# Minibinder mutations against a Hyphobacterium phasin

The target was a TIGR01841 family phasin from Hyphobacterium.

Target sequence: MKNAQTAANETIEQMTTAGNQAFKEGFEKSLKSVNELNAFQKENVEAVIASATAAGKNAEVLNTNAVAYAKTSMESAVAATKALTTAKSVQDMIEVQTDFVKSSMDMFMSEMTKTSELYAGAVKEVTKPINDRVAASVEMVQSAR

Starting binder sequence: SAEIERIAREFARMLFELLAPLPDERAARIPNVIGYGVRIAMGPAAAELFLRFYEEEYRRANN

Predicted complex (target, then binder):
Amino acid sequence: MKNAQTAANETIEQMTTAGNQAFKEGFEKSLKSVNELNAFQKENVEAVIASATAAGKNAEVLNTNAVAYAKTSMESAVAATKALTTAKSVQDMIEVQTDFVKSSMDMFMSEMTKTSELYAGAVKEVTKPINDRVAASVEMVQSAR
Amino acid sequence: SAEIERIAREFARMLFELLAPLPDERAARIPNVIGYGVRIAMGPAAAELFLRFYEEEYRRANN
């Protein structure tokens, strides 16, 4: 009678202690998971900031290139104007006009190539931080399996 | 953009000054030739701005 009651009391105490340990361990795992999620979200926020910074930098590069091209086009037009003002014959004027049109086409084609290359570089720099975070998210999910 | 508009206006003023001593026939023809090249190099909007600013300089000088 007394030994059976003592064994029952010891069993209840052991179950209570085990329950307290299980709760503590579950709470600590939950805190760790929250901290890991916060760190992951911090990296995501930083990637958005890096992408926005790259967008601003590359917008400035594209604008600087466009302004330089406008100045070069203006200088070409001034040179053509001077040549037209000094032409001594209709034949000379036609030749100057033809050369100016050809030069303008060549400048445009060269500028389109250069602008396309700058734009492709801009897209790459803006998207890389985001693509890196997508890859990190995929790797994290696959590692958790 | 505002920078390209300013460049177009500066260019139109320089062109007007270069053409001012010429006979009216040649002075009238050259801006259109140049405007065509600007249209090719910088597009129709830039060419329209250039020609408009050139006309403004012409009117200012004759008033």

All structures and outcomes here were computed by structure prediction, and none was measured in an assay.

## Contacts along both binder helices

Round 1 mutated isoleucine 40 to leucine in the binder's second helix, and predicted binding was essentially unchanged. Ile40 had rested against target Ser104 and Met105, whereas leucine met Val101 and Met105. The two similarly sized hydrophobic side chains appeared to suit this patch about equally, and the starting design remained the running best.

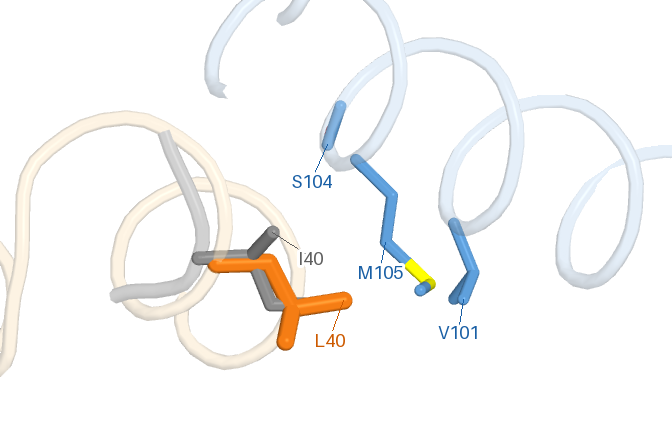
Isoleucine 40 to leucine, with the old side chain in gray, the new one in orange, and target Val101, Ser104 and Met105 in blue. Only one of the repeated predictions is pictured each time, with dashes for its possible hydrogen bonds; the text follows the consensus of the predictions, so the two can differ.

Round 2 combined phenylalanine 11 to leucine, leucine 15 to valine and glycine 37 to glutamate, and was predicted to impair binding. Phe11 had covered target Met74, Ala77 and Val78, Leu15 had met Thr81, and Gly37 had grazed Phe100 and Ser104. The variant could not be placed reliably, leaving the cause open, and it was dropped.

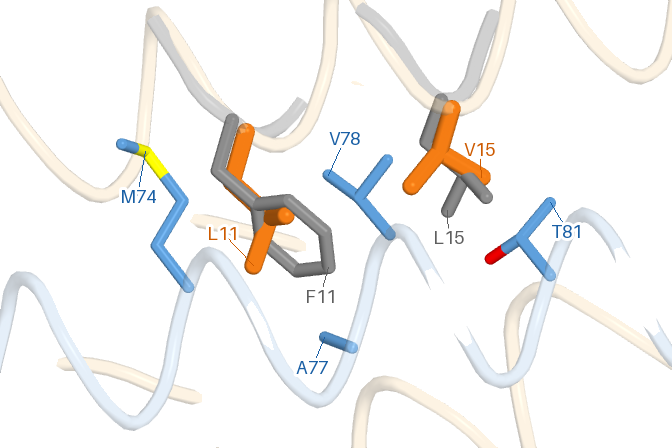
Phenylalanine 11 to leucine and leucine 15 to valine, beside target Met74, Ala77, Val78 and Thr81.

In round 3, isoleucine 40 to phenylalanine and methionine 42 to leucine made the modelled interaction weaker. Ile40 had lain against target Ser104 and Met105, and Met42 against Ala70 and Ser73. A rigid ring or a branched side chain might have fitted poorly, but there was no dependable structure to show it. Neither was kept.

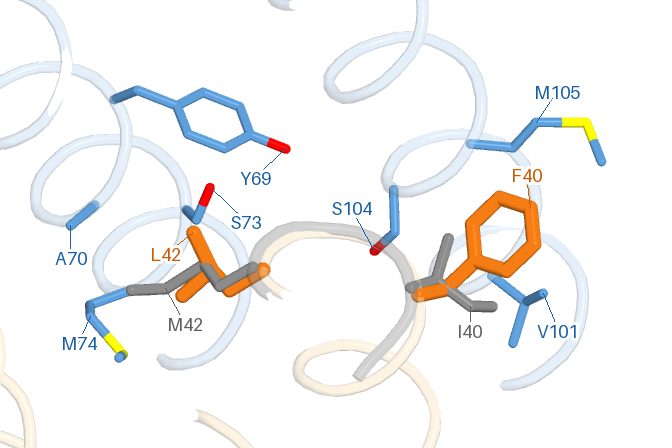
Isoleucine 40 to phenylalanine and methionine 42 to leucine, near target Ala70, Ser73, Ser104 and Met105.

Round 4 introduced glutamate 3 to tryptophan, leucine 15 to asparagine and isoleucine 40 to leucine. Predicted binding was reduced, and the set was discarded. The new contacts were uncertain, but since Leu40 alone had been neutral, suspicion fell on position 3, by target Val67, or position 15, by Thr81.

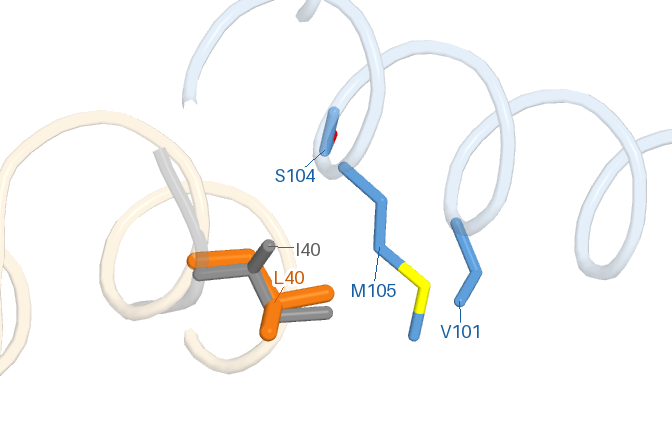
Isoleucine 40 to leucine, overlaid on the earlier pose with target Val101, Ser104 and Met105.

Round 5, glutamate 3 to leucine with tyrosine 36 to glutamate, was predicted to be deleterious. The original residues had touched target Val67 and Val101, respectively. A charge beside the nonpolar Val101 may have been costly, although the mutations were not separated and the binder's placement was unclear. The running best stood.

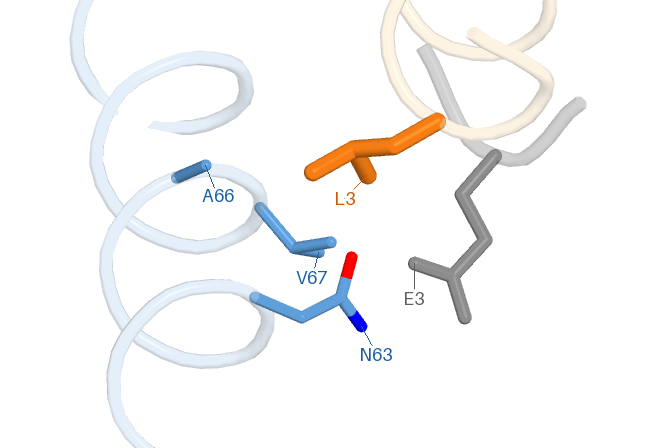
Glutamate 3 to leucine, overlaid on the earlier pose with target Asn63, Ala66 and Val67.

Round 6 tested phenylalanine 11 to leucine alone, which was predicted to destabilize the complex and was not retained. The ring had spanned target Met74, Ala77 and Val78. Leucine perhaps matched that hydrophobic surface less well in this version of the first helix, though no reliable arrangement emerged to explain why.

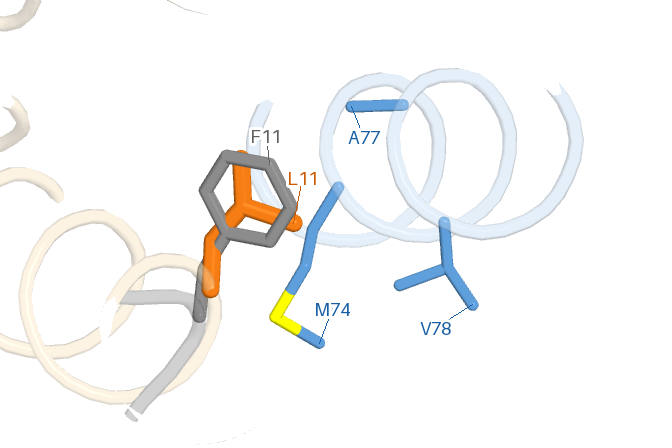
Phenylalanine 11 to leucine, superimposed on the earlier pose beside target Met74, Ala77 and Val78.

With isoleucine 30 to arginine in round 7, the modelled interaction got weaker. Ile30, on the second helix, had made a hydrophobic contact with target Leu84. Arginine's contacts could not be assigned, but its long, charged side chain was plausibly a poor partner for leucine. Ile30 stayed.

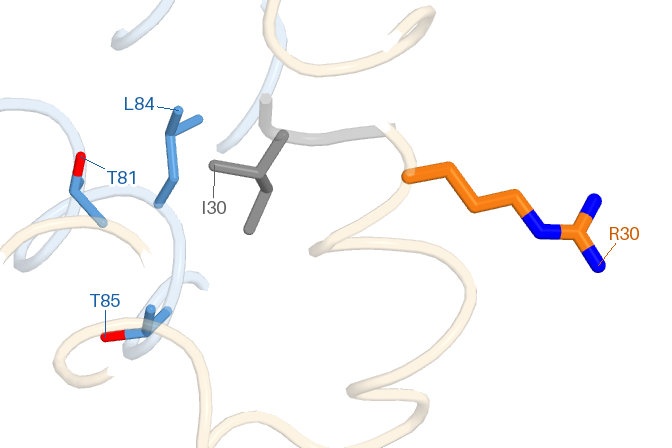
Isoleucine 30 to arginine, overlaid on the earlier pose with target Thr81, Leu84 and Thr85.

Round 8 paired leucine 15 to histidine with valine 33 to threonine and was predicted to impair binding. Leu15 had contacted target Thr81, and Val33 had contacted Leu84 and Gln97. Added polarity may have disturbed this packing, although the model settled on no clear complex. The starting design was still the running best.

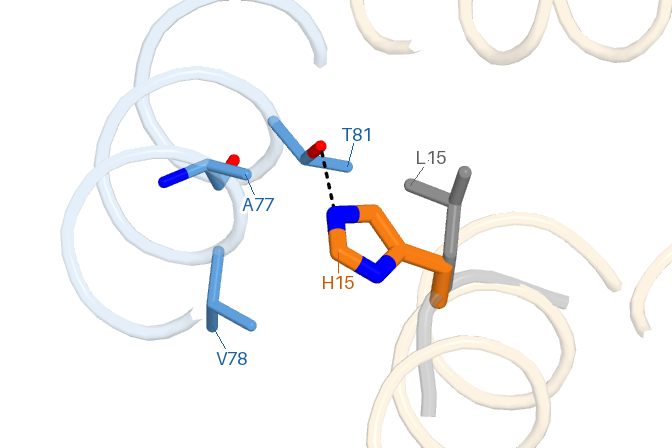
Leucine 15 to histidine, beside target Ala77, Val78 and Thr81.

## The target surface from Met74 to Ala87

Round 9 changed leucine 15 to valine and leucine 18 to isoleucine, and predicted binding was greatly improved. Val15 only brushed target Thr81, while Ile18 preserved the contacts with Thr81 and Lys82. Elsewhere, binder Met14 gained contact with target Val78, Ile34 with Thr81, and Ile40 with Val101. The reshaped side chains may have let both helices seat better, though neither mutation could be credited alone. This became the running best.

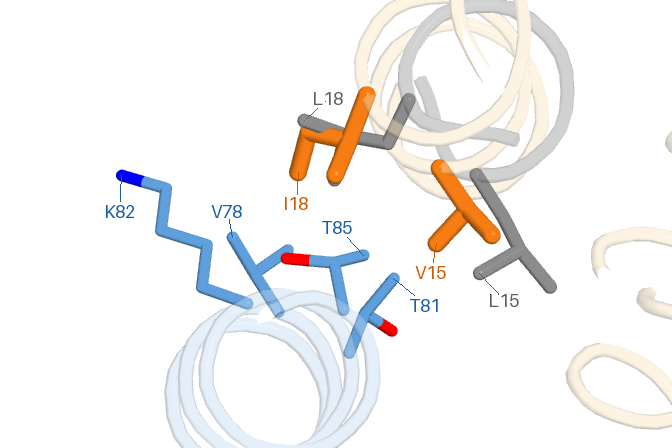
Leucine 15 to valine and leucine 18 to isoleucine, with target Val78, Thr81, Lys82 and Thr85.

In round 10, methionine 14 to tryptophan was predicted to be strongly deleterious. Met14 had leaned on target Val78 from the first helix. Tryptophan's fused rings may have been hard to accommodate there, but no trustworthy structure was obtained. Methionine was retained.

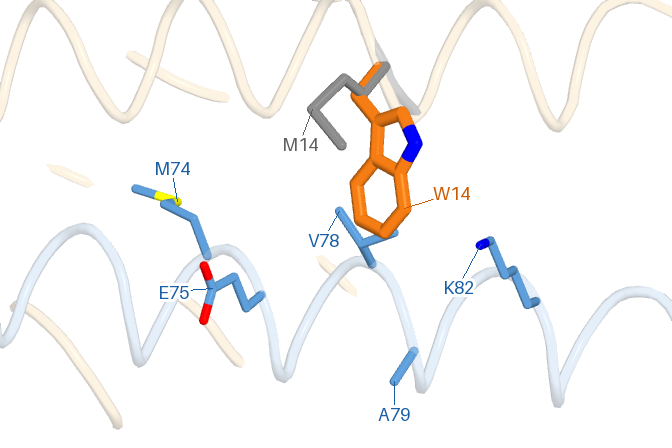
Methionine 14 to tryptophan, superimposed on the earlier pose near target Glu75, Val78 and Lys82.

Round 11, arginine 26 to valine, made the modelled interaction much weaker and was set aside. Arg26 had hydrogen-bonded to the backbone of target Thr85. Valine's side chain cannot do that and is also less favorable in a helix, but with the binder's position unresolved, the lost bond could not be singled out.

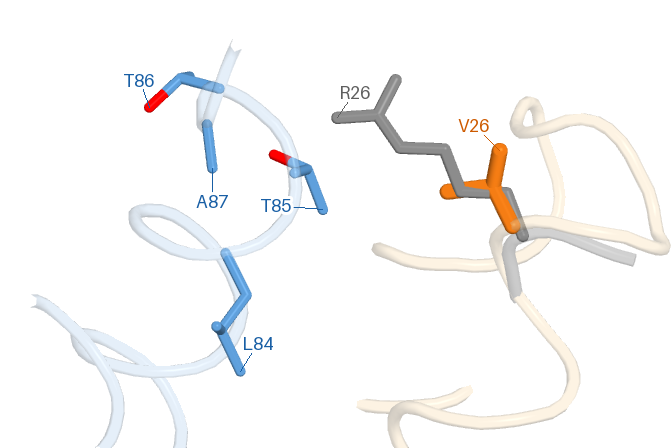
Arginine 26 to valine, overlaid on the earlier pose with target Leu84, Thr85, Thr86 and Ala87.

Round 12 mutated alanine 8 to isoleucine, which was predicted to improve binding by a large margin. Ala8 had made no consistent target contact, and Ile8 only skimmed target Met74. Binder Ile4 gained contacts with target Ala66 and Ala70, while Phe11 exchanged Ala77 for Glu75. The direct contact hardly explained so large a gain, suggesting that the first helix had shifted. Ile8 joined the running best.

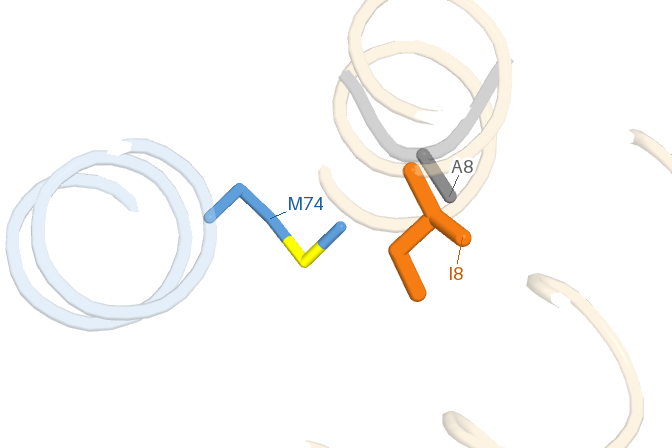
Alanine 8 to isoleucine, beside target Met74.

Round 13 combined leucine 22 to threonine with isoleucine 34 to methionine, and predicted binding was sharply reduced. Leu22, in the binder's loop, had touched target Thr85, while Ile34 had nestled among Ala77, Ala80, Thr81 and Phe100. That largely nonpolar site may prefer a compact, branched residue, but the variant's geometry was uncertain and either mutation could have been responsible. Both were dropped.

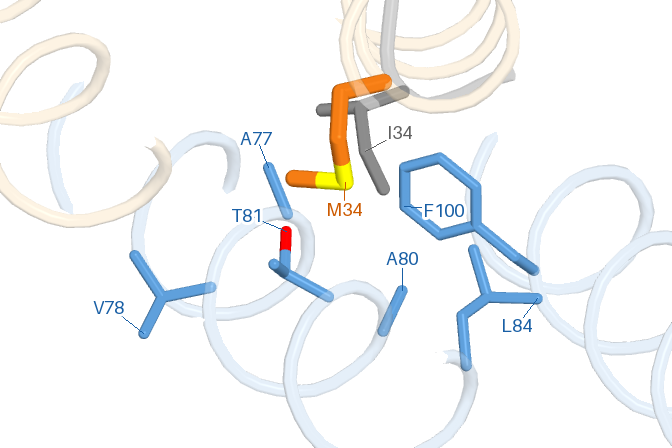
Isoleucine 34 to methionine, overlaid on the earlier pose with target Ala77, Ala80, Thr81 and Phe100.

Round 14 brought together phenylalanine 11 to alanine, methionine 14 to glutamate and isoleucine 18 to threonine. The set was predicted to stabilize the complex and became the running best. Ala11 kept target Met74 but gave up Glu75 and Val78. Glu14 stayed against Val78 and added a salt bridge to target Lys82, while Thr18 still met Thr81 and Lys82.

Binder Ile8 and Val15 now packed against target Met74 and Val78, respectively, although Val33 lost Leu84. The charge pairing and this neighboring packing may have compensated for the missing ring, in contrast to round 6, but no mutation was isolated.

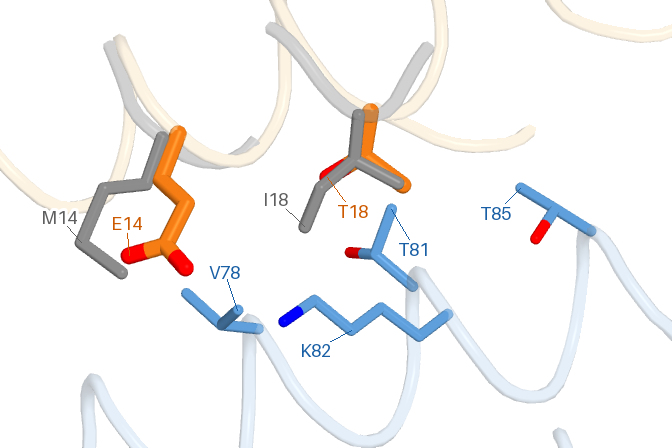
Methionine 14 to glutamate and isoleucine 18 to threonine, with target Val78, Thr81, Lys82 and Thr85.

## The interface rim and the site beside target Phe100

In round 15, arginine 26 to serine with isoleucine 34 to valine was predicted to be neutral. Ser26 lost arginine's hydrogen bonds to the backbone of target Thr85 and Ala87, and Val34 kept Ala77 and Thr81 but not Ala80 or Phe100. New contacts from binder Ile30 to Thr81 and Val33 to Leu84 possibly offset this. The pair was not adopted, but it suggested that those hydrogen bonds were dispensable here.

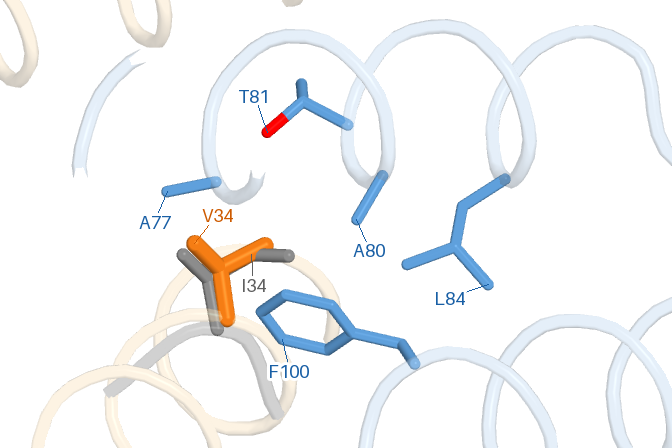
Isoleucine 34 to valine, among target Ala77, Ala80, Thr81, Leu84 and Phe100.

Round 16 changed isoleucine 8 to valine and leucine 22 to glutamine, leaving predicted binding about the same. Val8 still reached target Met74 and Gln22 still reached Thr85, which may explain the tolerance, although binder Gly37 lost a backbone hydrogen bond to target Ser104. The running best did not change.

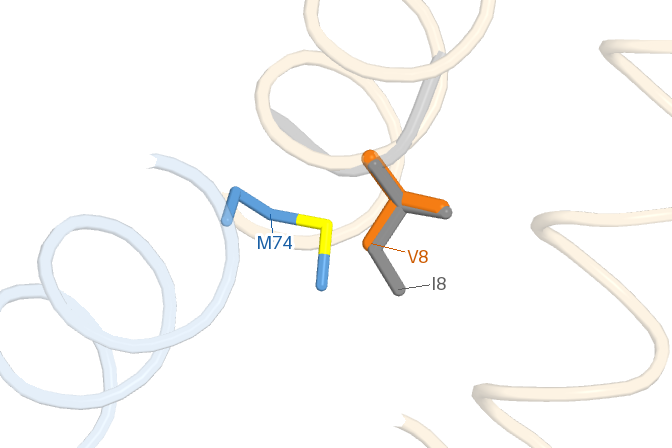
Isoleucine 8 to valine, next to target Met74.

Glutamate 14 to tyrosine, in round 17, was predicted to be neutral and was not carried forward. Tyrosine made only glancing contact with target Val78 and gave up the salt bridge to Lys82. That bridge therefore seemed unlikely to account by itself for the gain in round 14.

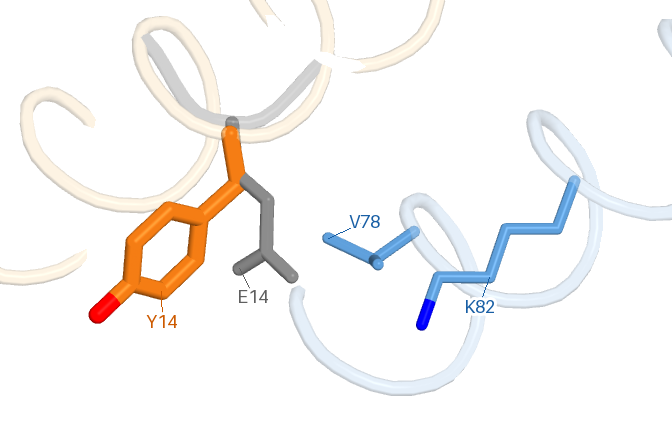
Glutamate 14 to tyrosine, beside target Val78 and Lys82.

After tyrosine 36 to threonine in round 18, the modelled interaction was about as strong as before. Tyr36 had rested on target Val101, whereas the shorter threonine made no lasting target contact. The ring apparently contributed little, though it stayed in the running best.

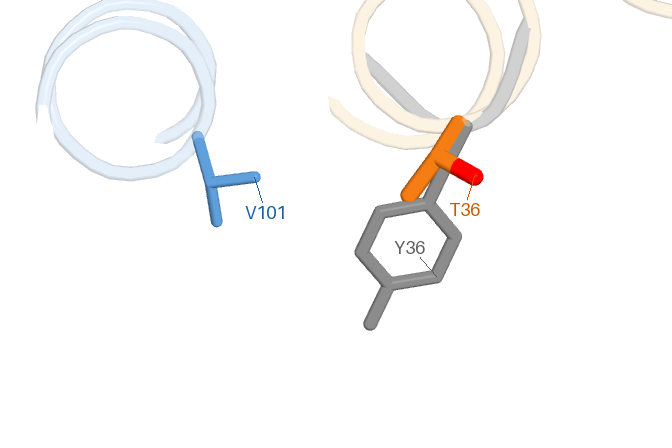
Tyrosine 36 to threonine, near target Val101.

Round 19 combined glutamate 14 to aspartate, valine 33 to alanine and isoleucine 34 to arginine, and was predicted to impair binding severely. Glu14 had engaged target Val78 and Lys82, Val33 had touched Gln97, and Ile34 had filled the site beside Phe100. A bulky, charged residue in that site was a likely cause, but the combined mutations and an unreliable structure left this unproven. None was kept.

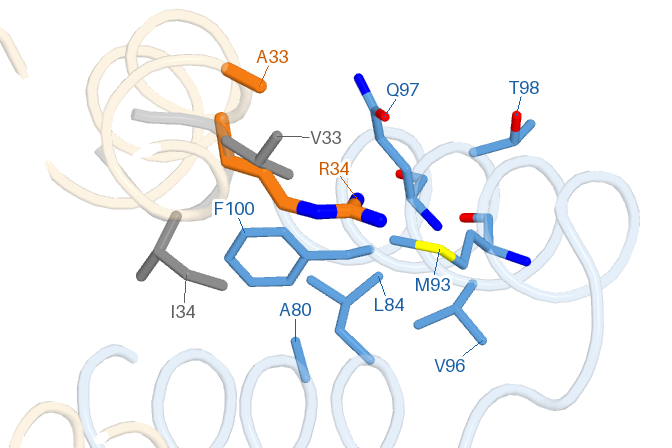
Valine 33 to alanine and isoleucine 34 to arginine, overlaid on the earlier pose with target Ala80, Leu84, Gln97 and Phe100.

## The whole interface

The best design overall came from round 14, with predicted binding greatly improved over the start. It carried alanine 8 to isoleucine, phenylalanine 11 to alanine, methionine 14 to glutamate, leucine 15 to valine and leucine 18 to threonine, all in the first helix.

Final binder sequence: SAEIERIIREAAREVFETLAPLPDERAARIPNVIGYGVRIAMGPAAAELFLRFYEEEYRRANN

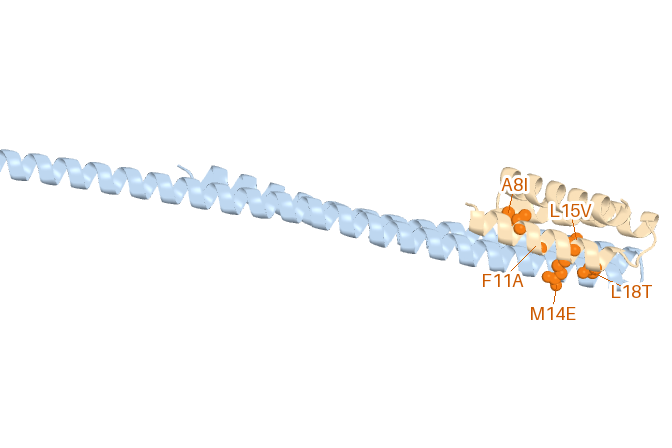
The final complex, with the target in pale blue, the binder in pale orange and side chains that differ from the start as orange spheres.

On the binder's first helix, the predictions favored aliphatic residues along the target surface from Ala66 to Thr81: Ile4, Ile7, isoleucine or valine at 8, and valine at 15. Ala11 worked alongside Glu14 and Thr18, and position 18 took isoleucine or threonine against target Thr81 and Lys82. On the second helix, they favored branched hydrophobic residues, with Ile30 against target Leu84, isoleucine or valine at 34 against Ala77 and Thr81, and isoleucine or leucine at 40 against Met105. The Glu14 salt bridge, Arg26 hydrogen bonds and Tyr36 ring each appeared replaceable.

The predictions disfavored leucine at binder position 11, tryptophan at 14, valine at 26 and arginine at 30 in the designs where they were tried. Less certainly, because they appeared only in combinations, polar residues at 15, methionine or arginine at 34, and glutamate at 36 or 37 also looked best avoided.